A nanobody against an abalone thioredoxin-like protein

The surface that the nanobody covered on this thioredoxin-like protein from Haliotis (abalone) was made mostly of loops, bordered by helices and a strand. It offered a tryptophan, a cluster of aliphatic side chains, exposed backbone and several acidic groups. All structures and outcomes described here were computed, and none was tested in the laboratory.

Target sequence, possibly one domain of the protein: MQMLTTKAGFDQALASSAGLVVVFFTADWSGPCRMMKPEAELMATKYSNVAFFMVNVDENSDTAEKCKIEGLPTFKFYKNGTEVDSLVGASGAGFEDKITHNQ

Starting nanobody: QVQLQESGGGLVQAGGSLRLSCAASGNVSRLAIYGWYRQAPGKERELVASITNGGSTGYADSVKGRFTISRDNAKNTVYLQMNSLKPEDTAVYYCAAGRFYDVDNPLKNLPPYNYWGQGTQVTVSS

Here is the predicted structure of the unmutated complex.
């Protein structure tokens, strides 16, 4: 999964993607985020028509602020540049359910 | 830049009550969680209570049912109401704040570069 390191890169990723976009907001100090990373990589392989990205909230804080991120992990779901769903907390089953419901 | 200032500490008899206040100033709009920590002489600093921006709270087992954390958003102030105080509650109490938190474990995961107050002494006499 590609790490989005700037707000401009985040905006471009949303604008240039035709289908569902999933953004995984993470931090290096978060154990739950570390546990969810392999789950998100698996989903990126399984759902090849869905675009998956990561944002490190400490390294791309402008994006985290724009998206009003507070709790981690957070997954945001976008279509046509607009947020259509979100998931807060470490839930592998909940994550896949959100992907299938928003395809 | 965020500054945290504690107040309300002091000497109190066992069974008594104190209310600690933590006033936050500076760039406070980015804060997502506040916590109260305490450190007794010769012991490591421990998290006592936390409150998220959304109002979710957590408490250490040793204070559950006796202490209440609360927040006044208009004043950017967090309170710790301490009831039924015991001599083992004697410590320096610190206010801390952070921009992000682990949803599943908010009591454990204030980042190490969170903002900290200077501390206020609480002494509970027997």
């Amino acid at each position: 999964m590609q790490m989005l390191t700037t707000k401009a890169g985040f905006d471009q990723a949303l604008a240039s993607s035709a289908g569902l976009v999933v953004v995984f907001f993470t931090a290096d100090w978060s154990g739950p985020c570390r546990m969810m990373k392999p789950e998100a990589e698996l989903m990126a392989t399984k759902y090849s028509n869905v675009a998956f990205f990561m944002v490190n909230v400490d390294e791309n804080s402008d994006t985290a602020e724009k998206c009003k991120i507070e709790g981690l992990p957070t997954f945001k779901f976008y279509k046509n540049g607009t947020e259509v769903d979100s998931l807060v907390g470490a839930s592998g089953a909940g994550f896949e359910d959100k992907i299938t419901h928003n395809q | 830049q965020v500054q945290l200032q504690e107040s309300g500490g002091g000497l109190v008899q066992a069974g008594g009550s104190l209310r600690l206040s933590c006033a936050a100033s500076g760039n406070v709009s980015r804060l997502a969680i506040y916590g109260w920590y305490r450190q007794a002489p010769g012991k490591e600093r421990e998290l006592v209570a936390s409150i998220t921006n959304g109002g979710s709270t957590g408490y250490a087992d040793s204070v559950k049912g006796r202490f209440t954390i609360s927040r006044d958003n208009a004043k950017n102030t967090v309170y710790l109401q301490m009831n039924s105080l015991k001599p083992e509650d004697t410590a320096v109490y610190y206010c801390a704040a952070g921009r992000f938190y682990d949803v599943d474990n908010p009591l454990k995961n204030l980042p190490p570069y969170n903002y900290w107050g200077q501390g206020t002494q609480v002494t509970v006499s027997s």

Residues are numbered sequentially along each chain, not by an antibody scheme, and every swap was in the nanobody. Its CDR3 loop initially supplied most of the interface, with help from Arg30 and Ala32 in CDR1 and Asn53 in CDR2. Each mutant was built from the best design so far and compared with it.

The first mutant, Asp102Phe, Asn105Asp and Tyr113Phe in CDR3, was predicted to be strongly deleterious. Asp102 had hydrogen-bonded to target Ser30 and lain against target Pro32, while the other two positions contributed little contact. Phenylalanine cannot make that bond, a plausible cost, but the mutant could not be reliably placed on the target.

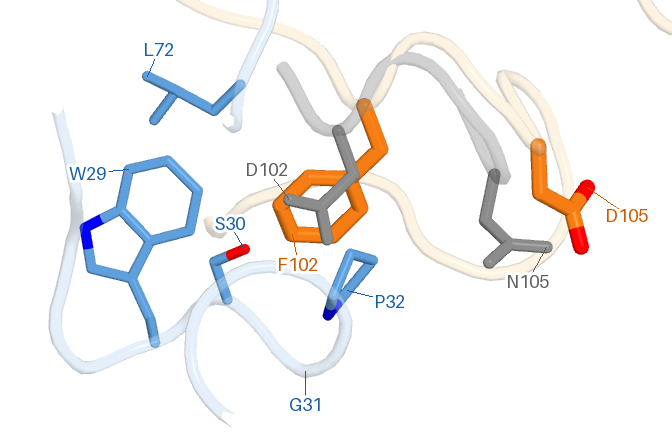
Asp102Phe and Asn105Asp near target Ser30 and Pro32, with old side chains in gray, new ones in orange and target residues in blue. Dashes in these pictures mark polar contacts in a single prediction; only those that persist from model to model count as bonds in the text.

Phe100Tyr with Pro112Gly, both in CDR3, was favored by the calculation and became the best design so far. Tyrosine kept the phenylalanine's place among target Trp29, Val57, Ala64, Ile69, Glu70 and Leu72, a largely nonpolar pocket suited to a ring. Gly112 just grazed target Trp29. Removing proline may have relaxed the loop, though neither swap was tested alone.

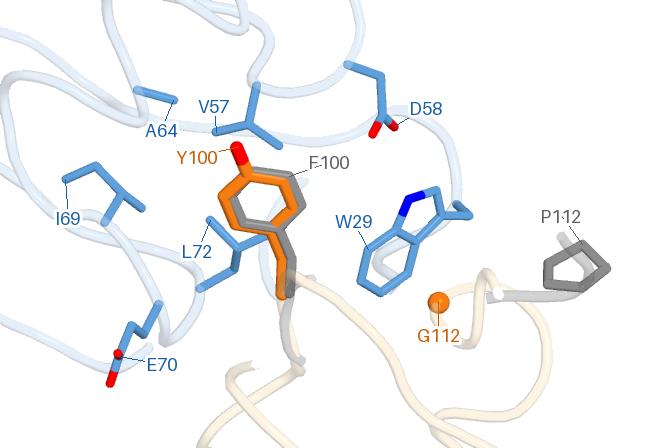
Phe100Tyr and Pro112Gly with target Trp29, Val57, Ile69 and Leu72.

Predicted affinity decreased sharply with the CDR3 swaps Tyr101Leu, Asp102Asn, Val103Pro and Asn109Ser, and no dependable complex emerged. Tyr101 and Val103 had paired their backbones with the target's, Tyr101 at Glu70 and Leu72 and Val103 at Leu72. Proline lacks an amide hydrogen and could have disrupted this pairing. The contacts of Asp102 with target Ser30 and Asn109 with target Trp29 were also at stake.

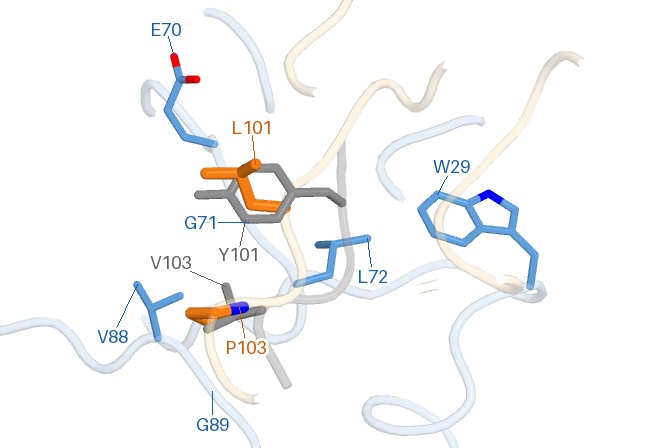
Tyr101Leu and Val103Pro beside target Glu70, Gly71, Leu72 and Val88.

With Ala32Asn, Asn53His and Val103Met, one in each CDR, the modelled interaction got weaker. Asn32 and His53 still touched target Glu70, but the hydrogen bond from position 53 was gone, as was Tyr100's contact with that glutamate. Met103 kept the backbone pairing and its contact with target Val88, yet left target Gly71.

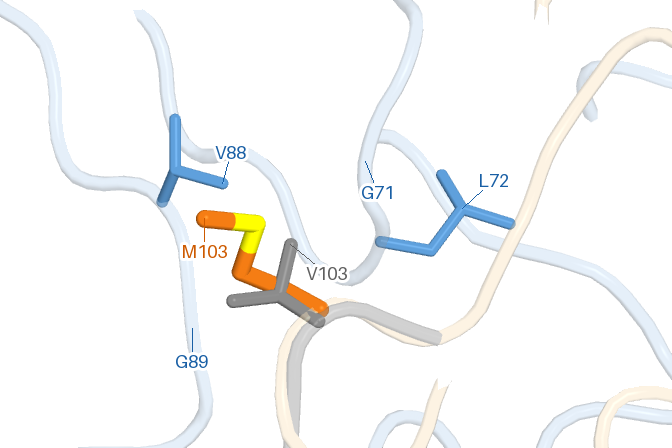
Val103Met near target Gly71, Leu72 and Val88.

The mutant carrying Tyr100Phe, Tyr101His, Asp102Trp and Asp104Asn was heavily disfavored by the calculation, leaving no trustworthy structure to inspect. Phenylalanine had already fitted at 100, so suspicion fell on the others. They altered the ring lying on target Glu70 and Gly71, and both aspartates, which had hydrogen-bonded to target Ser30 and the backbone of target Ala90.

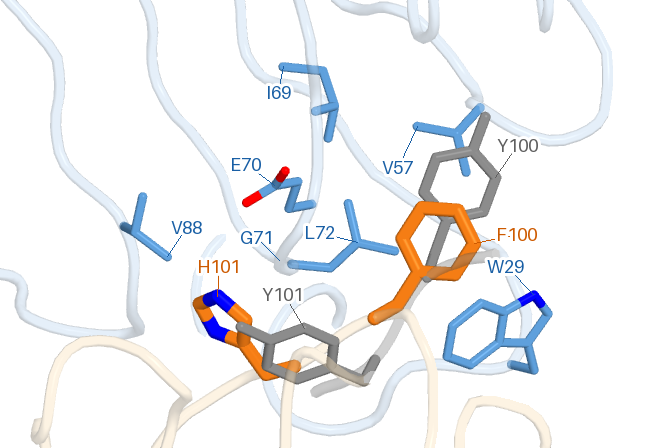
Tyr100Phe and Tyr101His with target Trp29, Glu70, Gly71 and Leu72.

Arg30Lys, Arg99Tyr, Tyr100Arg and Asp102Lys together were predicted to be severely deleterious, and the binding mode became uncertain. Lysine might have preserved Arg30's salt bridge to target Glu65, and Arg99 had only skimmed the surface. Likelier liabilities were a charge at the nonpolar pocket and the reversal of charge beside target Ser30.

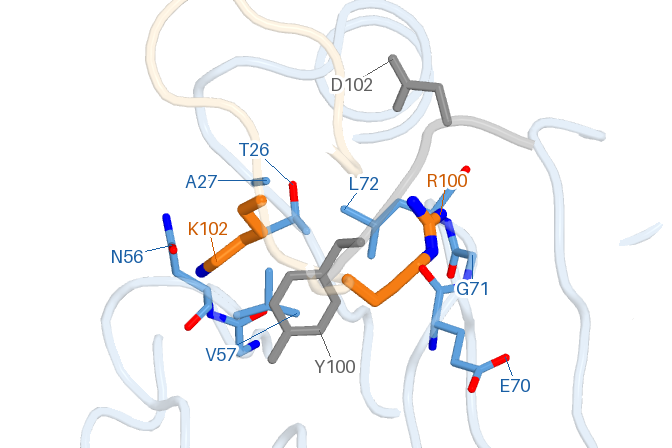
Tyr100Arg and Asp102Lys laid onto the earlier design's pose, with target Val57, Glu70 and Leu72.

Predicted affinity increased with Pro106Leu, Asn109Pro, Leu110Glu and Pro111Glu, and all four CDR3 swaps were carried forward. Positions 106 and 110 stayed clear of the target. Pro109 rested on target Trp29 as asparagine had, Glu111 touched it less than proline had, and nanobody Lys108 newly reached it. Moving the prolines may have reshaped the loop around this indole ring.

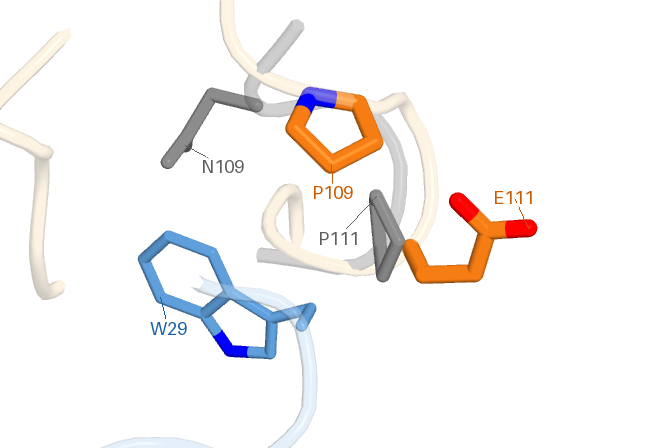
Asn109Pro and Pro111Glu at target Trp29, with the old nanobody laid onto the new pose.

Tyr101Phe with Gly112His was disfavored by the calculation. Phe101 retained the backbone bonds and the packing on target Glu70 and Gly71, and His112 pressed more closely on target Trp29 than glycine had. The contacts therefore did not explain the decline, although the loop may have needed glycine's conformational freedom.

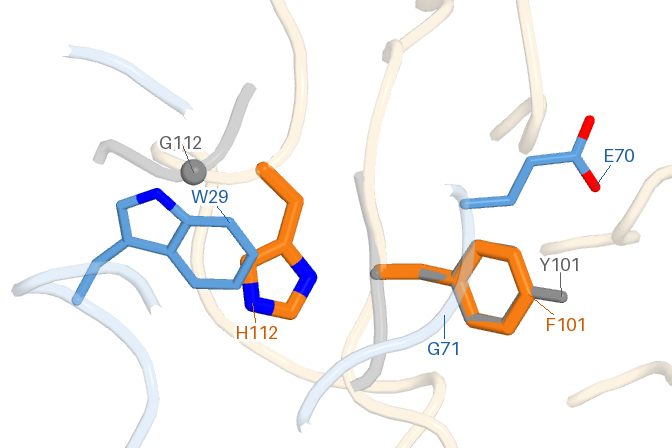
Tyr101Phe and Gly112His with target Trp29, Glu70 and Gly71.

The modelled interaction weakened with Asn53Glu, Tyr100Phe and Gly112Ser. Glu53 gave up the hydrogen bond to target Glu70 and hardly reached it, as might be expected of two carboxylates. Phe100 filled the pocket as before. Ser112 settled against target Trp29, while nanobody Pro109 lost its contact there.

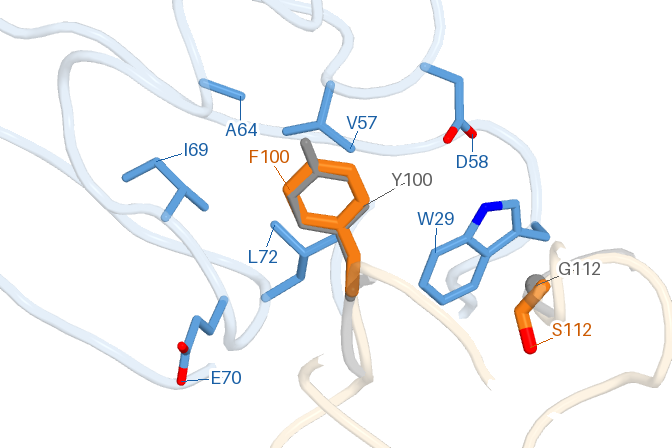
Tyr100Phe and Gly112Ser near target Trp29, Val57 and Ile69.

Val28Ile in CDR1, Thr52Val in CDR2 and Lys108Gly in CDR3 were together predicted to be beneficial, and this mutant became the best design so far. Positions 28 and 52 made no lasting contact before or after, and Gly108 gave up the lysine's contact with target Trp29. The gain seemed indirect, since nanobody Glu111 now packed on Trp29 and Asn53 on target Glu70.

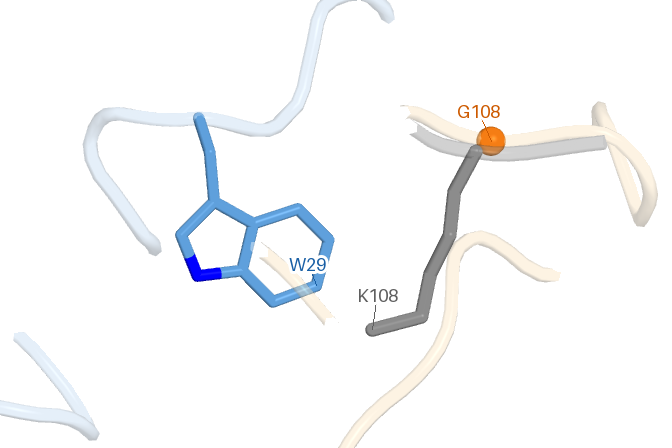
Lys108Gly beside target Trp29.

Asn53Gly, Arg99Gln, Tyr100Leu and Gly112Leu brought a large decrease in predicted affinity, with no credible placement on the target. The swaps removed the side chain bonded to target Glu70, took the ring from the pocket, neutralized an arginine near target Asp58 and added bulk near target Trp29. Their effects could not be separated.

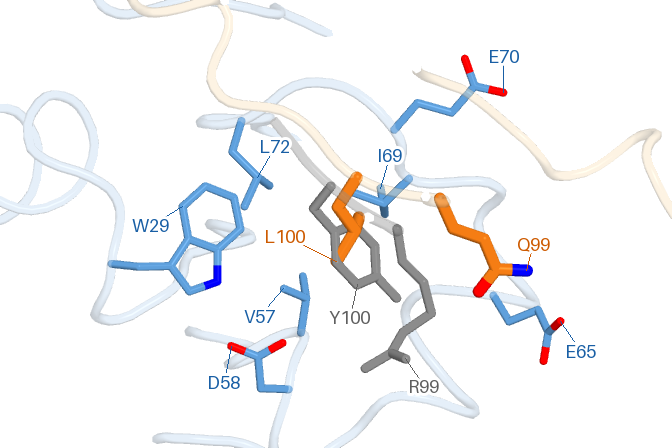
Tyr100Leu and Arg99Gln with target Trp29, Val57, Asp58 and Ile69.

The calculation strongly disfavored Tyr100Trp, Tyr101Ser and Asp104Glu. Trp100 reached target Ser61 but left target Trp29 and Glu70, suggesting that the larger ring sat differently in the pocket. Ser101 kept the backbone bonds without the tyrosine's packing. Glu104 still bonded to target Ala90 but shifted from target Pro32 toward Gly89, and nanobody Asn53 stopped packing on Glu70.

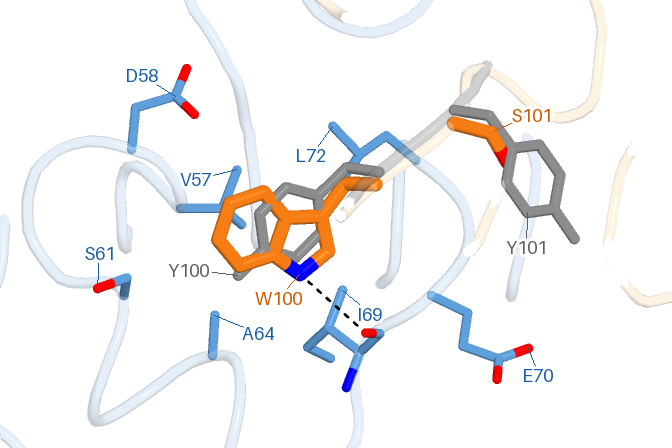
Tyr100Trp and Tyr101Ser among target Val57, Ser61, Ile69 and Glu70.

Tyr100Asn, Tyr101Phe, Val103Ile and Glu111Lys were predicted to be roughly neutral as a set, and were not kept. Asn100 filled less of the pocket but hydrogen-bonded to the backbone of target Ile69 and Glu70. Phe101 and Lys111 preserved their predecessors' contacts, while Ile103 left target Gly71. Nanobody Arg99 gained a salt bridge to target Asp58, and Asp104 lost its bond to target Ala90. Gains and losses may have cancelled.

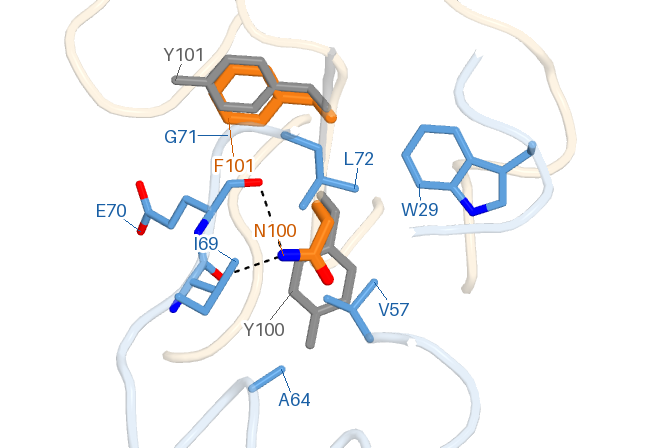
Tyr100Asn and Tyr101Phe with target Trp29, Ile69, Glu70 and Leu72.

With Arg99Thr, Tyr101Trp and Pro109Val, the modelled interaction got much weaker. Trp101 and Val109 kept the old contacts, and Thr99 lost only a glancing approach to target Asp58. However, nanobody Val103 moved from target Val88 to Gly89, and Asp104 lost its bond to target Ala90. The loop had apparently shifted, though this hardly accounted for so large a drop.

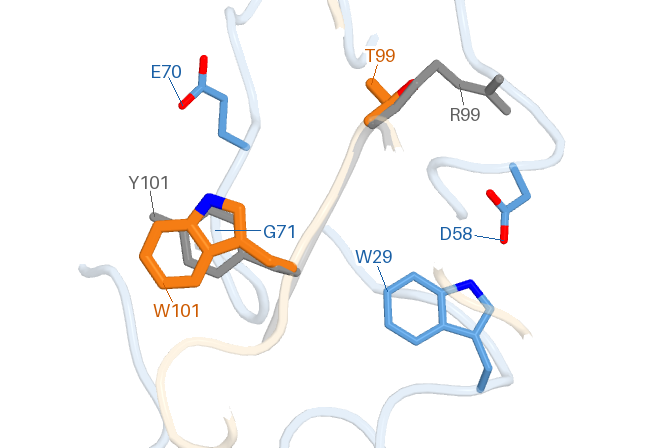
Tyr101Trp and Arg99Thr near target Asp58, Glu70 and Gly71.

Arg30Glu, Tyr101Leu and Pro109Gly were predicted to be markedly deleterious. Glu30 replaced the salt bridge to target Glu65 with a close approach of like charges, which was probably repulsive. Leu101 kept its backbone bonds, but it and nanobody Asn53 no longer packed on target Glu70. Gly109 lost touch with target Trp29.

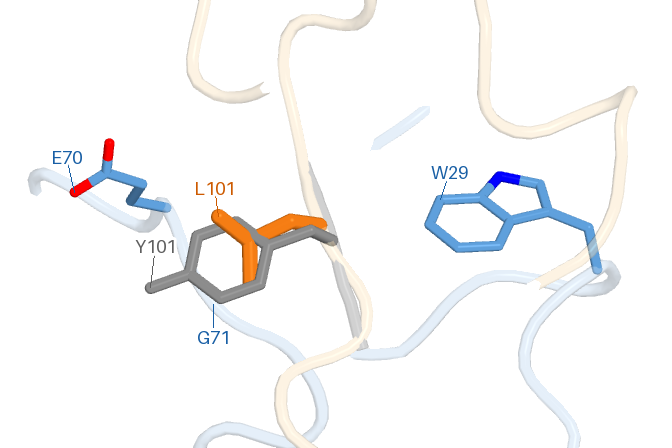
Tyr101Leu beside target Glu70 and Gly71.

Predicted affinity fell steeply with Asn53Glu, Tyr101Lys and Asp102Tyr, and the model found no convincing arrangement. Target Glu70 had been held by nanobody Asn53 and Tyr101, now an acid and a flexible cation. A bulky ring also replaced the small carboxylate at target Ser30. Any of these could have contributed.

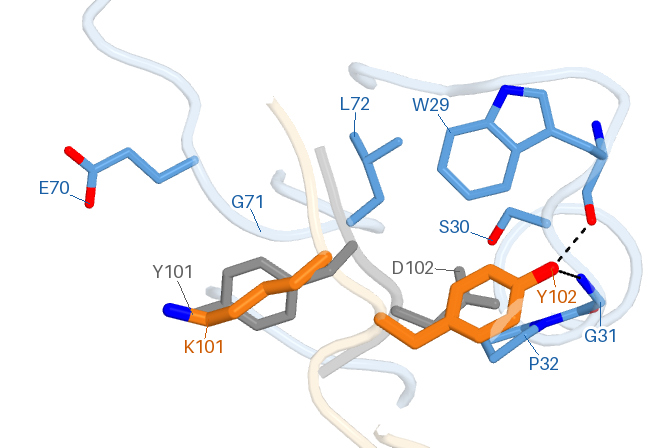
Asp102Tyr and Tyr101Lys with target Ser30, Pro32, Glu70 and Gly71.

Val103Leu with Gly112Met was strongly disfavored by the calculation. Leu103 kept its backbone pairing with target Leu72 and its contact with target Val88 but left Gly71, as the tolerated isoleucine had. Met112 and nanobody Asp102 both gained packing on target Trp29. Contacts explained little here; losing valine's beta branch or glycine's flexibility may have changed the loop's preferred shape.

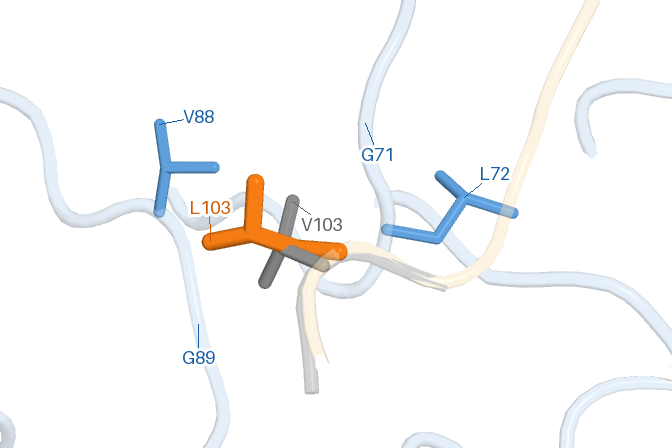
Val103Leu near target Gly71, Leu72 and Val88.

Leu31Ile in CDR1 with Tyr100Phe left predicted affinity essentially unchanged and was not adopted. Position 31 remained off the target, and Phe100 touched the same residues as tyrosine. The hydroxyl thus appeared dispensable, hinting that the second mutant had owed more to Pro112Gly.

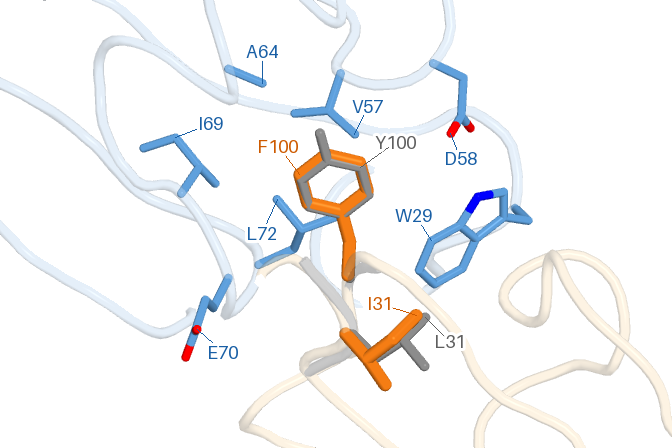
Tyr100Phe and Leu31Ile with target Trp29, Val57, Ile69 and Leu72.

The best design overall was the tenth mutant, which combined Val28Ile, Thr52Val, Phe100Tyr, Pro106Leu, Lys108Gly, Asn109Pro, Leu110Glu, Pro111Glu and Pro112Gly. Its interface was modelled with confidence, and its predicted affinity was far above that of the starting nanobody.

Final nanobody: QVQLQESGGGLVQAGGSLRLSCAASGNISRLAIYGWYRQAPGKERELVASIVNGGSTGYADSVKGRFTISRDNAKNTVYLQMNSLKPEDTAVYYCAAGRYYDVDNLLGPEEGYNYWGQGTQVTVSS

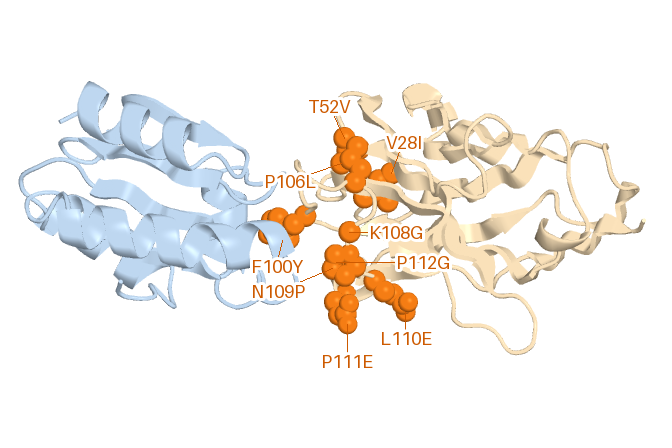
The final complex, with the target in pale blue, the nanobody in pale orange and side chains that differ from the start as orange spheres.

The predictions favored a binder whose CDR3 paired its backbone with target Glu70 and Leu72 through positions 101 and 103. Tyrosine or phenylalanine suited the pocket at 100, with asparagine tolerated in one combination. Position 101 did best with a ring of the same size, and 103 with a beta-branched side chain. Aspartates at 102 and 104 served target Ser30 and Ala90, while Pro109 and Glu111 lay on target Trp29. From the other loops, Arg30 met target Glu65, and Ala32 and Asn53 met target Glu70.

The calculation disfavored every mutant that replaced Asp102, Asn53 or Gly112, put an acid opposite target Glu65 or Glu70, or placed tryptophan at 100 or 101. Because swaps always came in groups, these cautions remained inferences. Extra contact with target Trp29 was no guarantee of improvement, and the predicted gains came mostly from swaps around a central interface that stayed nearly intact.